The target was acetone carboxylase from Actinomycetes, possibly a single domain of it.

Target sequence: MTLFDDTSGPDELICSSKGCTAPAAHEVRWNNPKLHTPDRRKVWLACDAHEPTLRGFLDARDFYRETVSL

Starting nanobody, numbered sequentially along the chain rather than by an antibody scheme: QVQLVESGGGLVQPGGSLRLSCAASGFTFSDYEMTWVRQAPGKGPEWIADINRYGRIHRDDSTKGRFTISRDNAKNTLYLQMTSLKPEDTALYYCTASREIVDLSVPIIEYRGPGTQVTVSS

Here is the predicted structure of the unmutated complex.
Amino acid sequence: MTLFDDTSGPDELICSSKGCTAPAAHEVRWNNPKLHTPDRRKVWLACDAHEPTLRGFLDARDFYRETVSL
Amino acid sequence: QVQLVESGGGLVQPGGSLRLSCAASGFTFSDYEMTWVRQAPGKGPEWIADINRYGRIHRDDSTKGRFTISRDNAKNTLYLQMTSLKPEDTALYYCTASREIVDLSVPIIEYRGPGTQVTVSS
């Protein structure tokens, strides 16, 4: 189950990495404990190629929580 | 300079409706995920909803069905439509902004406005 509710958005989702135009295949879910309540999840979208990079960046800051396939 | 300015708060009777606005400047609004948060006196902050750059919404269950987040990228404005208001909705409502196009060479930053007060009282 994704964290996004249904809405009037575009029909397709694109990887969040700057300059990438690949379709998103993952939600990279994260939380900054200095700013967010513990149950809140922020989401970056990632293609297969960029999921490890985005996860690693967040994990290095202890912000990473989980990745969910779309 | 980044600015987020909320408006549309006020005193309203239970069962009433309000539409809050968050006017944004100083950044490319369409690249940002926007959020509404509220904080009642003596309580911690309570996240209400996010709306991403694509218009997809993630919201907390407690106000689902009564509160609707939306954005107008042409006007650089975020909205919160509130209906069926209850005294427990009394809080300071503020918006935040986070860049959604991820550039790993820059820090993660979240901007926050000063808020607009909503008071629901009979």

All structures and changes in binding described here were computed, not measured.

The first candidate carried His58→Arg in the nanobody's CDR2 loop, where the histidine rested against the target's Leu3 and Phe4. It ranked level with the starting design and was not kept. The arginine gave up those contacts and hydrogen-bonded to the backbone of target Arg41, while the binder's Glu100 gained a backbone hydrogen bond to target Ser16. The gains and losses may have cancelled out.

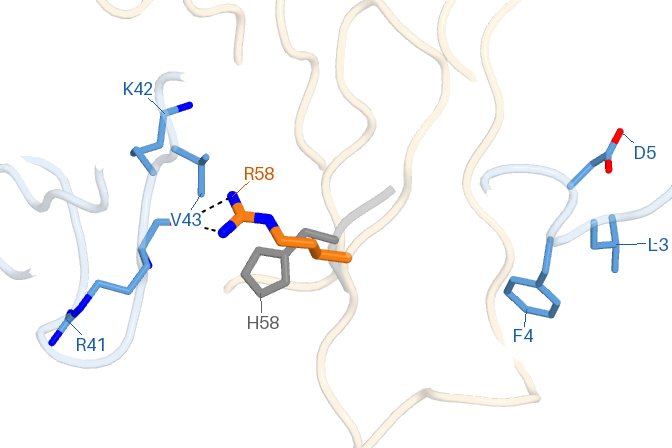
His58→Arg, with the old side chain in gray, the new one in orange and target residues including Leu3, Phe4 and Arg41 in blue. The close-ups each come from a single predicted structure, whose polar contacts are dashed; the text counts only contacts that most of the models share.

Leu104→Met changed a CDR3 residue that lay against Leu54 and Phe57 on a target helix. The modelled interaction got stronger, making this the best design so far. Methionine kept Phe57 and touched target Thr53 instead of Leu54. The binder's Val102 also reached Phe57, and its Glu100 gained a backbone hydrogen bond to target Ser16. A flexible, unbranched side chain may have helped the loop settle against the helix.

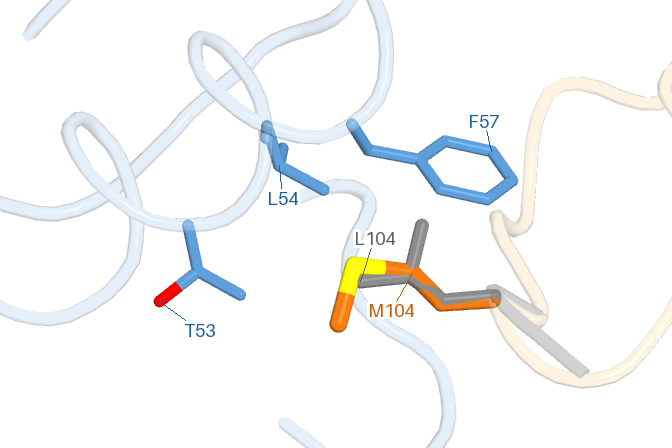
Leu104→Met beside the target's Thr53, Leu54 and Phe57.

Next came Ser98→Asp in CDR3, at a serine that hydrogen-bonded to the target's Lys42. The mutation was predicted to be tolerated but no improvement, so serine stayed. Aspartate sat against the lysine and formed a salt bridge with it. Since the binder's Glu33 already paired with Lys42, a second negative charge may have had little to add.

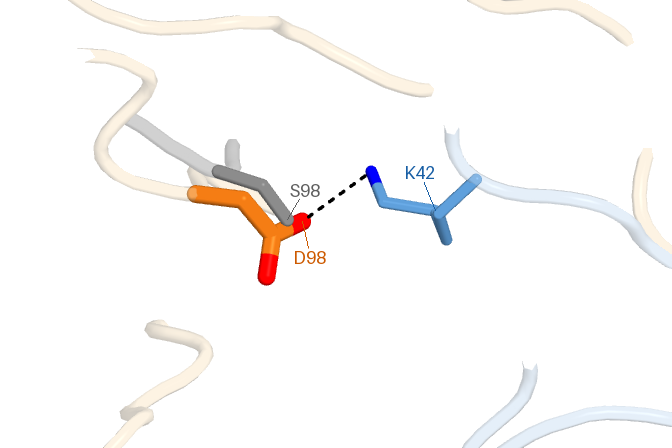
Ser98→Asp with the target's Lys42.

Val106→Leu enlarged a CDR3 side chain that only grazed the target's Phe57. This candidate ranked higher, and the leucine was carried forward alongside Met104. It still made only glancing contact with Phe57, but the binder's Ile108 now also touched target Arg61. The leucine's own contacts did not explain the gain, which may have come from a shift in the loop.

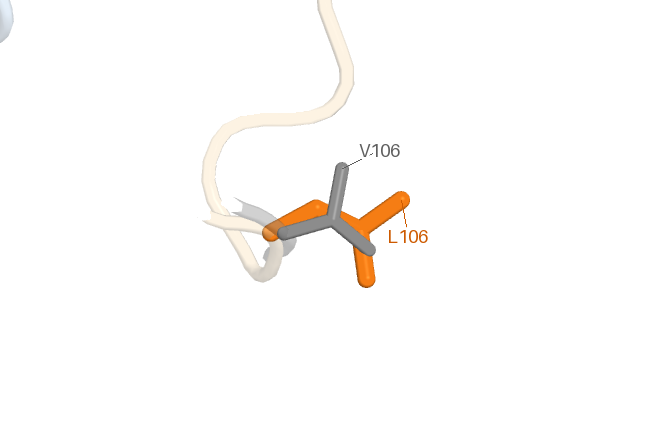
Val106→Leu, with no target residue near enough to be drawn.

Val102→Ser altered a CDR3 residue whose backbone hydrogen-bonded to the backbones of target Ser16 and Lys18, and which nestled among the target's Ser16, Trp44, Leu54 and Phe57. The modelled interaction became much weaker, and valine was retained. Serine preserved the backbone bonds, still touched Trp44 and even added a hydrogen bond to the Ser16 backbone, but it lost Leu54 and Phe57. The binder's Ile108 and Glu110 also lost touch with target Arg61 and Leu35, respectively. An extra polar bond was apparently poor compensation for leaving a hydrophobic pocket underfilled.

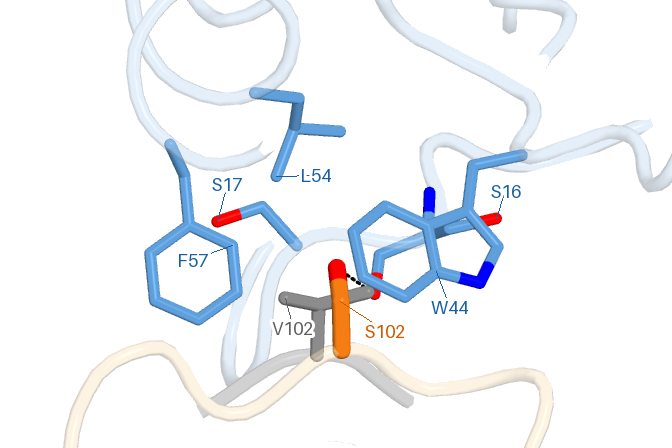
Val102→Ser among the target's Ser16, Trp44, Leu54 and Phe57.

Glu100→Asp shortened the CDR3 residue that made a backbone hydrogen bond to target Ser16. Predicted binding was essentially unchanged, and the mutation was set aside. Aspartate only brushed the target's Ser16 and Val43, which suggested that the hydrogen bond contributed little.

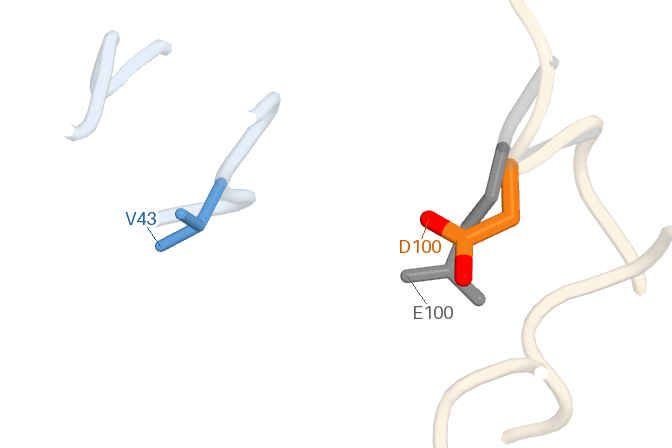
Glu100→Asp near the target's Val43.

In CDR2, Arg59→Ser replaced an arginine that had paired with target Asp5 in the starting design but had no lasting contact in the best design so far. The candidate ranked about the same and was not adopted. Serine found no stable partner either, consistent with a position that by now did little at the interface.

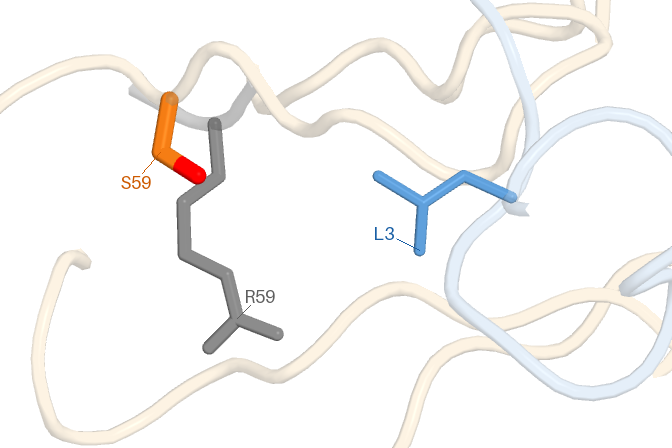
Arg59→Ser near the target's Leu3.

Ser98→Asp was then tried with Leu106 in place, the serine still hydrogen-bonding to target Lys42. The modelled interaction held steady, so serine again remained. As before, aspartate leaned on the lysine and made a salt bridge. The cost of stripping water from a charged group may have offset the added attraction.

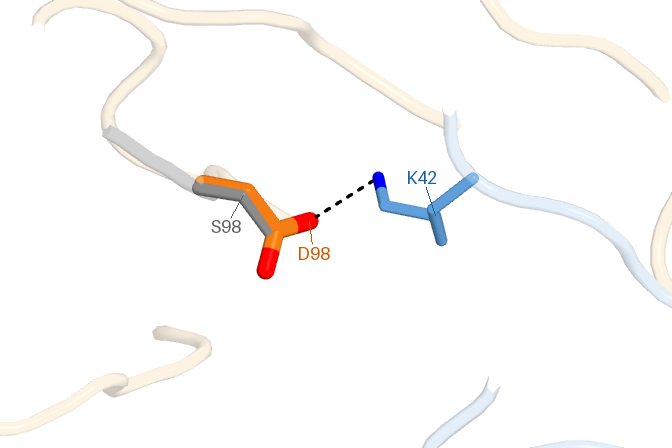
Ser98→Asp next to the target's Lys42.

Arg53→Phe put an aromatic ring in CDR2, where the arginine lightly touched the target's Ile14, Cys15 and Ser16. It was predicted to diminish binding and was dropped. Phenylalanine merely skimmed target Pro10, and the binder's Tyr54 lost its hydrogen bond to the backbone of target Ile14, although binder Arg56 gained a salt bridge with target Glu27. The ring seemed to disturb its neighbour without finding a hydrophobic seat of its own.

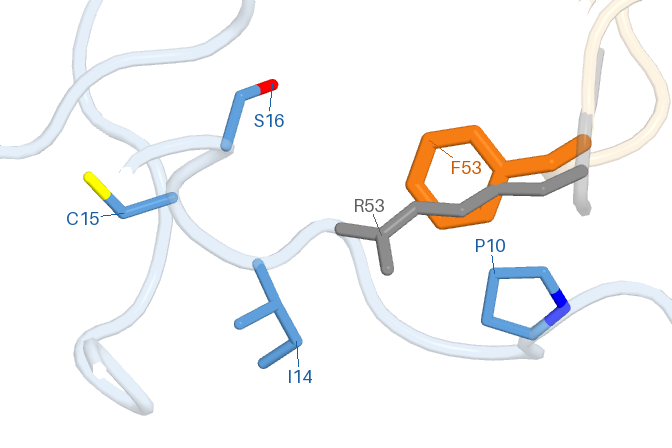
Arg53→Phe with the target's Pro10, Ile14, Cys15 and Ser16.

Ile51→Phe, also in CDR2, changed a residue with no persistent target contact. The ranking hardly moved, and isoleucine stayed. The phenylalanine did not engage the target either, so its extra bulk presumably had nothing to act on.

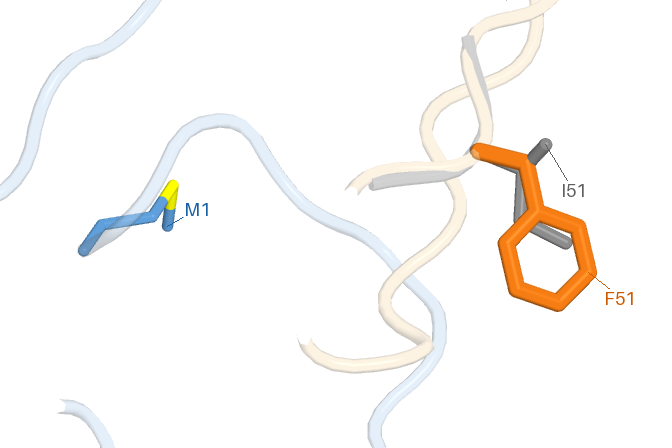
Ile51→Phe near the target's Met1.

Val102→Phe returned to the CDR3 valine that paired with the backbone of target Ser16 and Lys18 and sat against the target's Trp44, Leu54 and Phe57. The mutation was predicted to be damaging and was discarded. The phenylalanine kept those interactions and reached target Ser17 and Thr53, though it no longer lay against Ser16. Elsewhere, binder Arg99 gained a backbone hydrogen bond to Trp44, while binder Ile108 lost target Arg61. Taken with the serine result, this suggested a pocket that suited a compact hydrophobic group and took a large ring only with some strain.

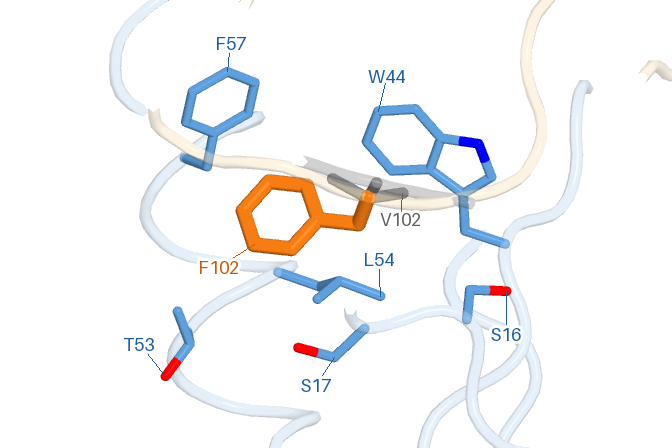
Val102→Phe among the target's Ser17, Trp44, Thr53, Leu54 and Phe57.

One position earlier in CDR3, Ile101→Phe replaced a side chain that lay along the target's Lys18. This candidate ranked far lower and went no further. Phenylalanine still touched Lys18, but the binder's Tyr54 lost both its contact with target Leu13 and its hydrogen bond to the target's Ile14 backbone, and binder Val102 lost target Phe57. Losses in both CDR2 and CDR3 suggested that the larger ring had shifted how the nanobody sat.

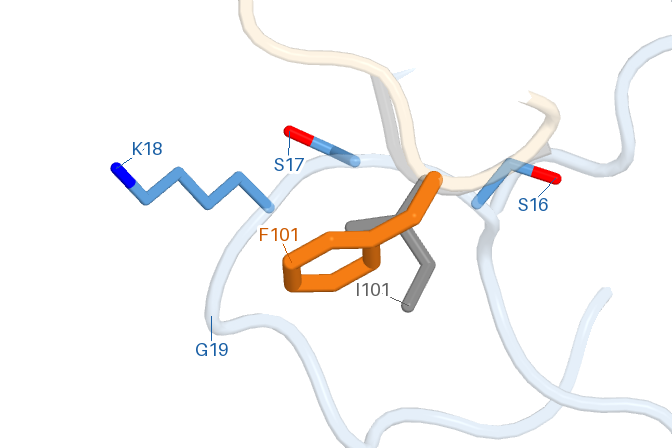
Ile101→Phe beside the target's Ser16, Ser17, Lys18 and Gly19.

Met104→Pro revisited the CDR3 methionine that contacted the target's Thr53 and Phe57. The modelled interaction got weaker, so methionine stayed. Proline held on to Phe57 but not Thr53. Its short ring probably covered less of the helix, and it may also have restricted the loop's backbone.

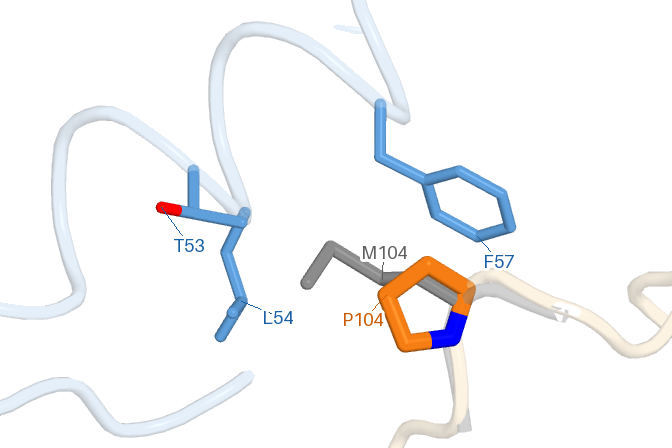
Met104→Pro with the target's Thr53, Leu54 and Phe57.

Asn52→Asp added a negative charge to CDR2, at a residue that had touched target Phe4 at the start but no longer had a consistent partner. The change was predicted to boost binding, and it joined Met104 and Leu106 in the best design so far. Aspartate made no lasting target contact itself. Instead, the binder's Arg53 gained a hydrogen bond to the backbone of target Ile14, and its Arg56 gained a salt bridge with target Glu27. The new charge may have helped orient these nearby arginines toward the target.

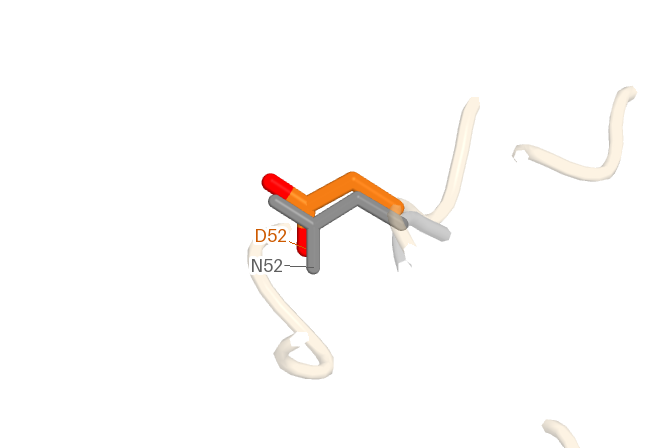
Asn52→Asp, with no target residue close enough to appear.

Glu100→Asp came up again on this new background, where the CDR3 glutamate still made its backbone hydrogen bond to target Ser16. It was predicted to be tolerated, without benefit, and was not kept. This time aspartate preserved the bond, and a close approach of like charges between binder Asp60 and target Asp39 disappeared. Side-chain length at position 100 seemed to matter little.

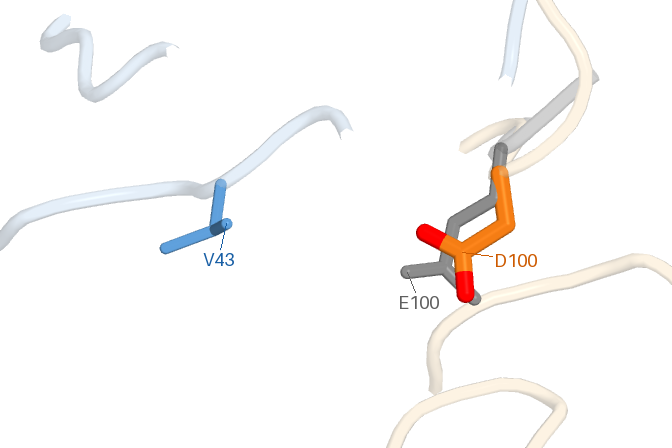
Glu100→Asp alongside the target's Val43.

Arg56→Tyr swapped out the CDR2 arginine that rested on target Leu13 and formed the salt bridge with target Glu27. The candidate ranked lower, and arginine was retained. Tyrosine lost the salt bridge and scarcely reached Leu13. Binder Asp60 was again no longer close to target Asp39, but any relief from that repulsion was apparently too small to compensate.

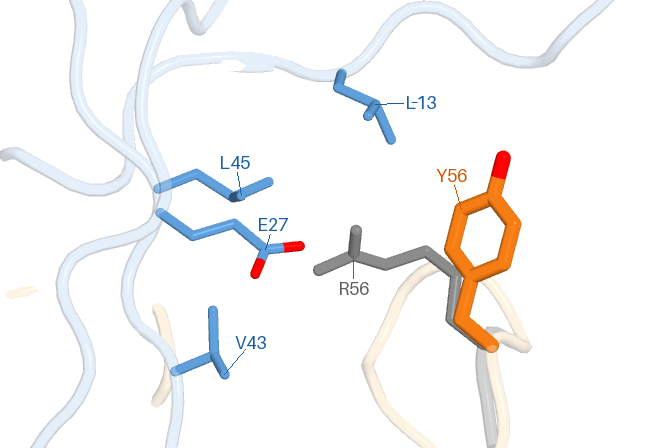
Arg56→Tyr with the target's Leu13, Glu27, Val43 and Leu45.

Arg56→Ile placed a branched hydrocarbon at the same site, in place of the arginine touching target Leu13 and Glu27. Predicted binding diminished, and the mutation was left behind. Like tyrosine, isoleucine made no salt bridge and only faint contact with Leu13. Both results pointed to arginine's combination of reach and positive charge, which neither replacement could supply.

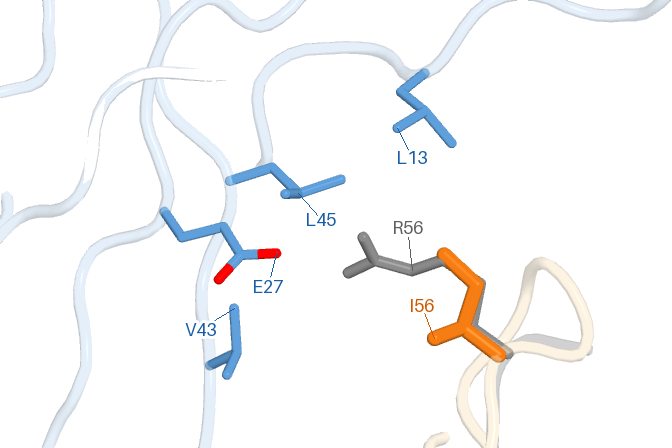
Arg56→Ile near the target's Leu13, Glu27, Val43 and Leu45.

In CDR1, Glu33→Pro replaced the glutamate that formed a salt bridge with target Lys42. It was predicted to be severely damaging and was rejected. Proline had no stable contact with the target, and binder Arg53 lost its hydrogen bond to the backbone of target Ile14, although the like-charge contact between binder Asp60 and target Asp39 also vanished. The missing salt bridge was a likely cause, but proline may also have distorted the backbone, and this candidate could not separate the two effects.

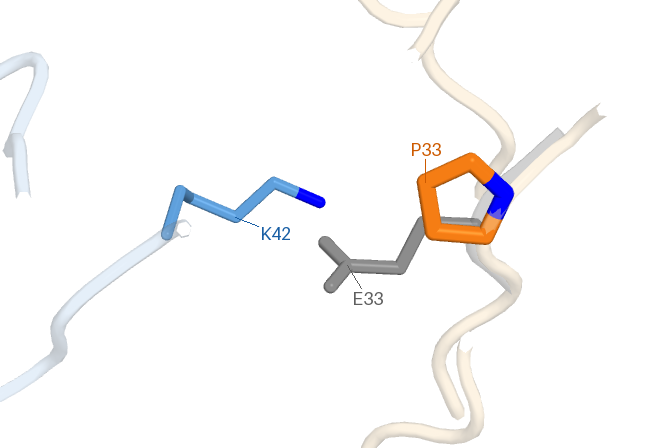
Glu33→Pro beside the target's Lys42.

The best design overall carried Asn52→Asp + Leu104→Met + Val106→Leu. It ranked far higher than the starting nanobody, and its interface was predicted with confidence.

Final sequence: QVQLVESGGGLVQPGGSLRLSCAASGFTFSDYEMTWVRQAPGKGPEWIADIDRYGRIHRDDSTKGRFTISRDNAKNTLYLQMTSLKPEDTALYYCTASREIVDMSLPIIEYRGPGTQVTVSS

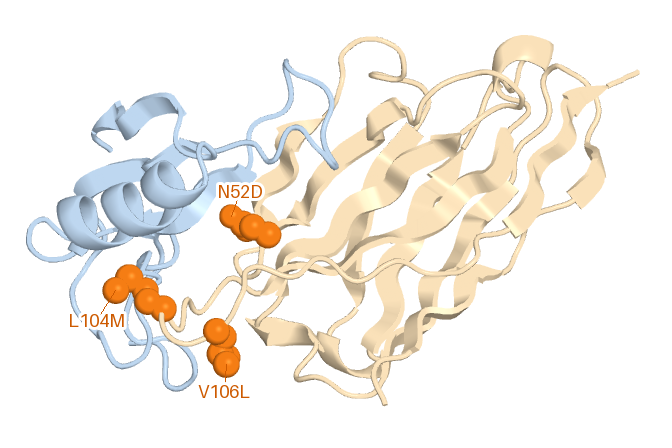
The whole final complex, with the target in pale blue, the binder in pale orange and the side chains that differ from the start as orange spheres.

The predictions favored a binder whose CDR3 covered the target's hydrophobic surface around Trp44, Leu54 and Phe57 with well-sized side chains. Binder position 102 did best with a compact valine, its backbone paired with target Ser16 and Lys18. Isoleucine was preferred to phenylalanine at 101, methionine to leucine or proline at 104, and leucine to valine at 106. The binder's Ile108 extended the patch across the target's Trp30, Trp44, Phe57 and Phe63, though it was never varied.

Around that patch, the predictions favored complementary charges: glutamate at binder position 33 for target Lys42, and arginine at 56 for target Glu27. They also favored arginine at 53 by the target's Ile14 backbone, and aspartate at 52, which seemed to help indirectly. The salt bridges from binder Asp50 to target Arg40 and from binder Asp103 to target Lys18 were present in both the starting and final designs but went untested, as did the contacts of binder Tyr54 with target Leu13 and Leu45.

The substitutions tried at binder positions 51, 58, 59, 98 and 100 made little predicted difference, even when they added a hydrogen bond or salt bridge. The changes to avoid, according to the predictions, were a small polar residue at 102, a bulky phenylalanine at 53, 101 or 102, proline at 33 or 104, and an uncharged replacement for Arg56.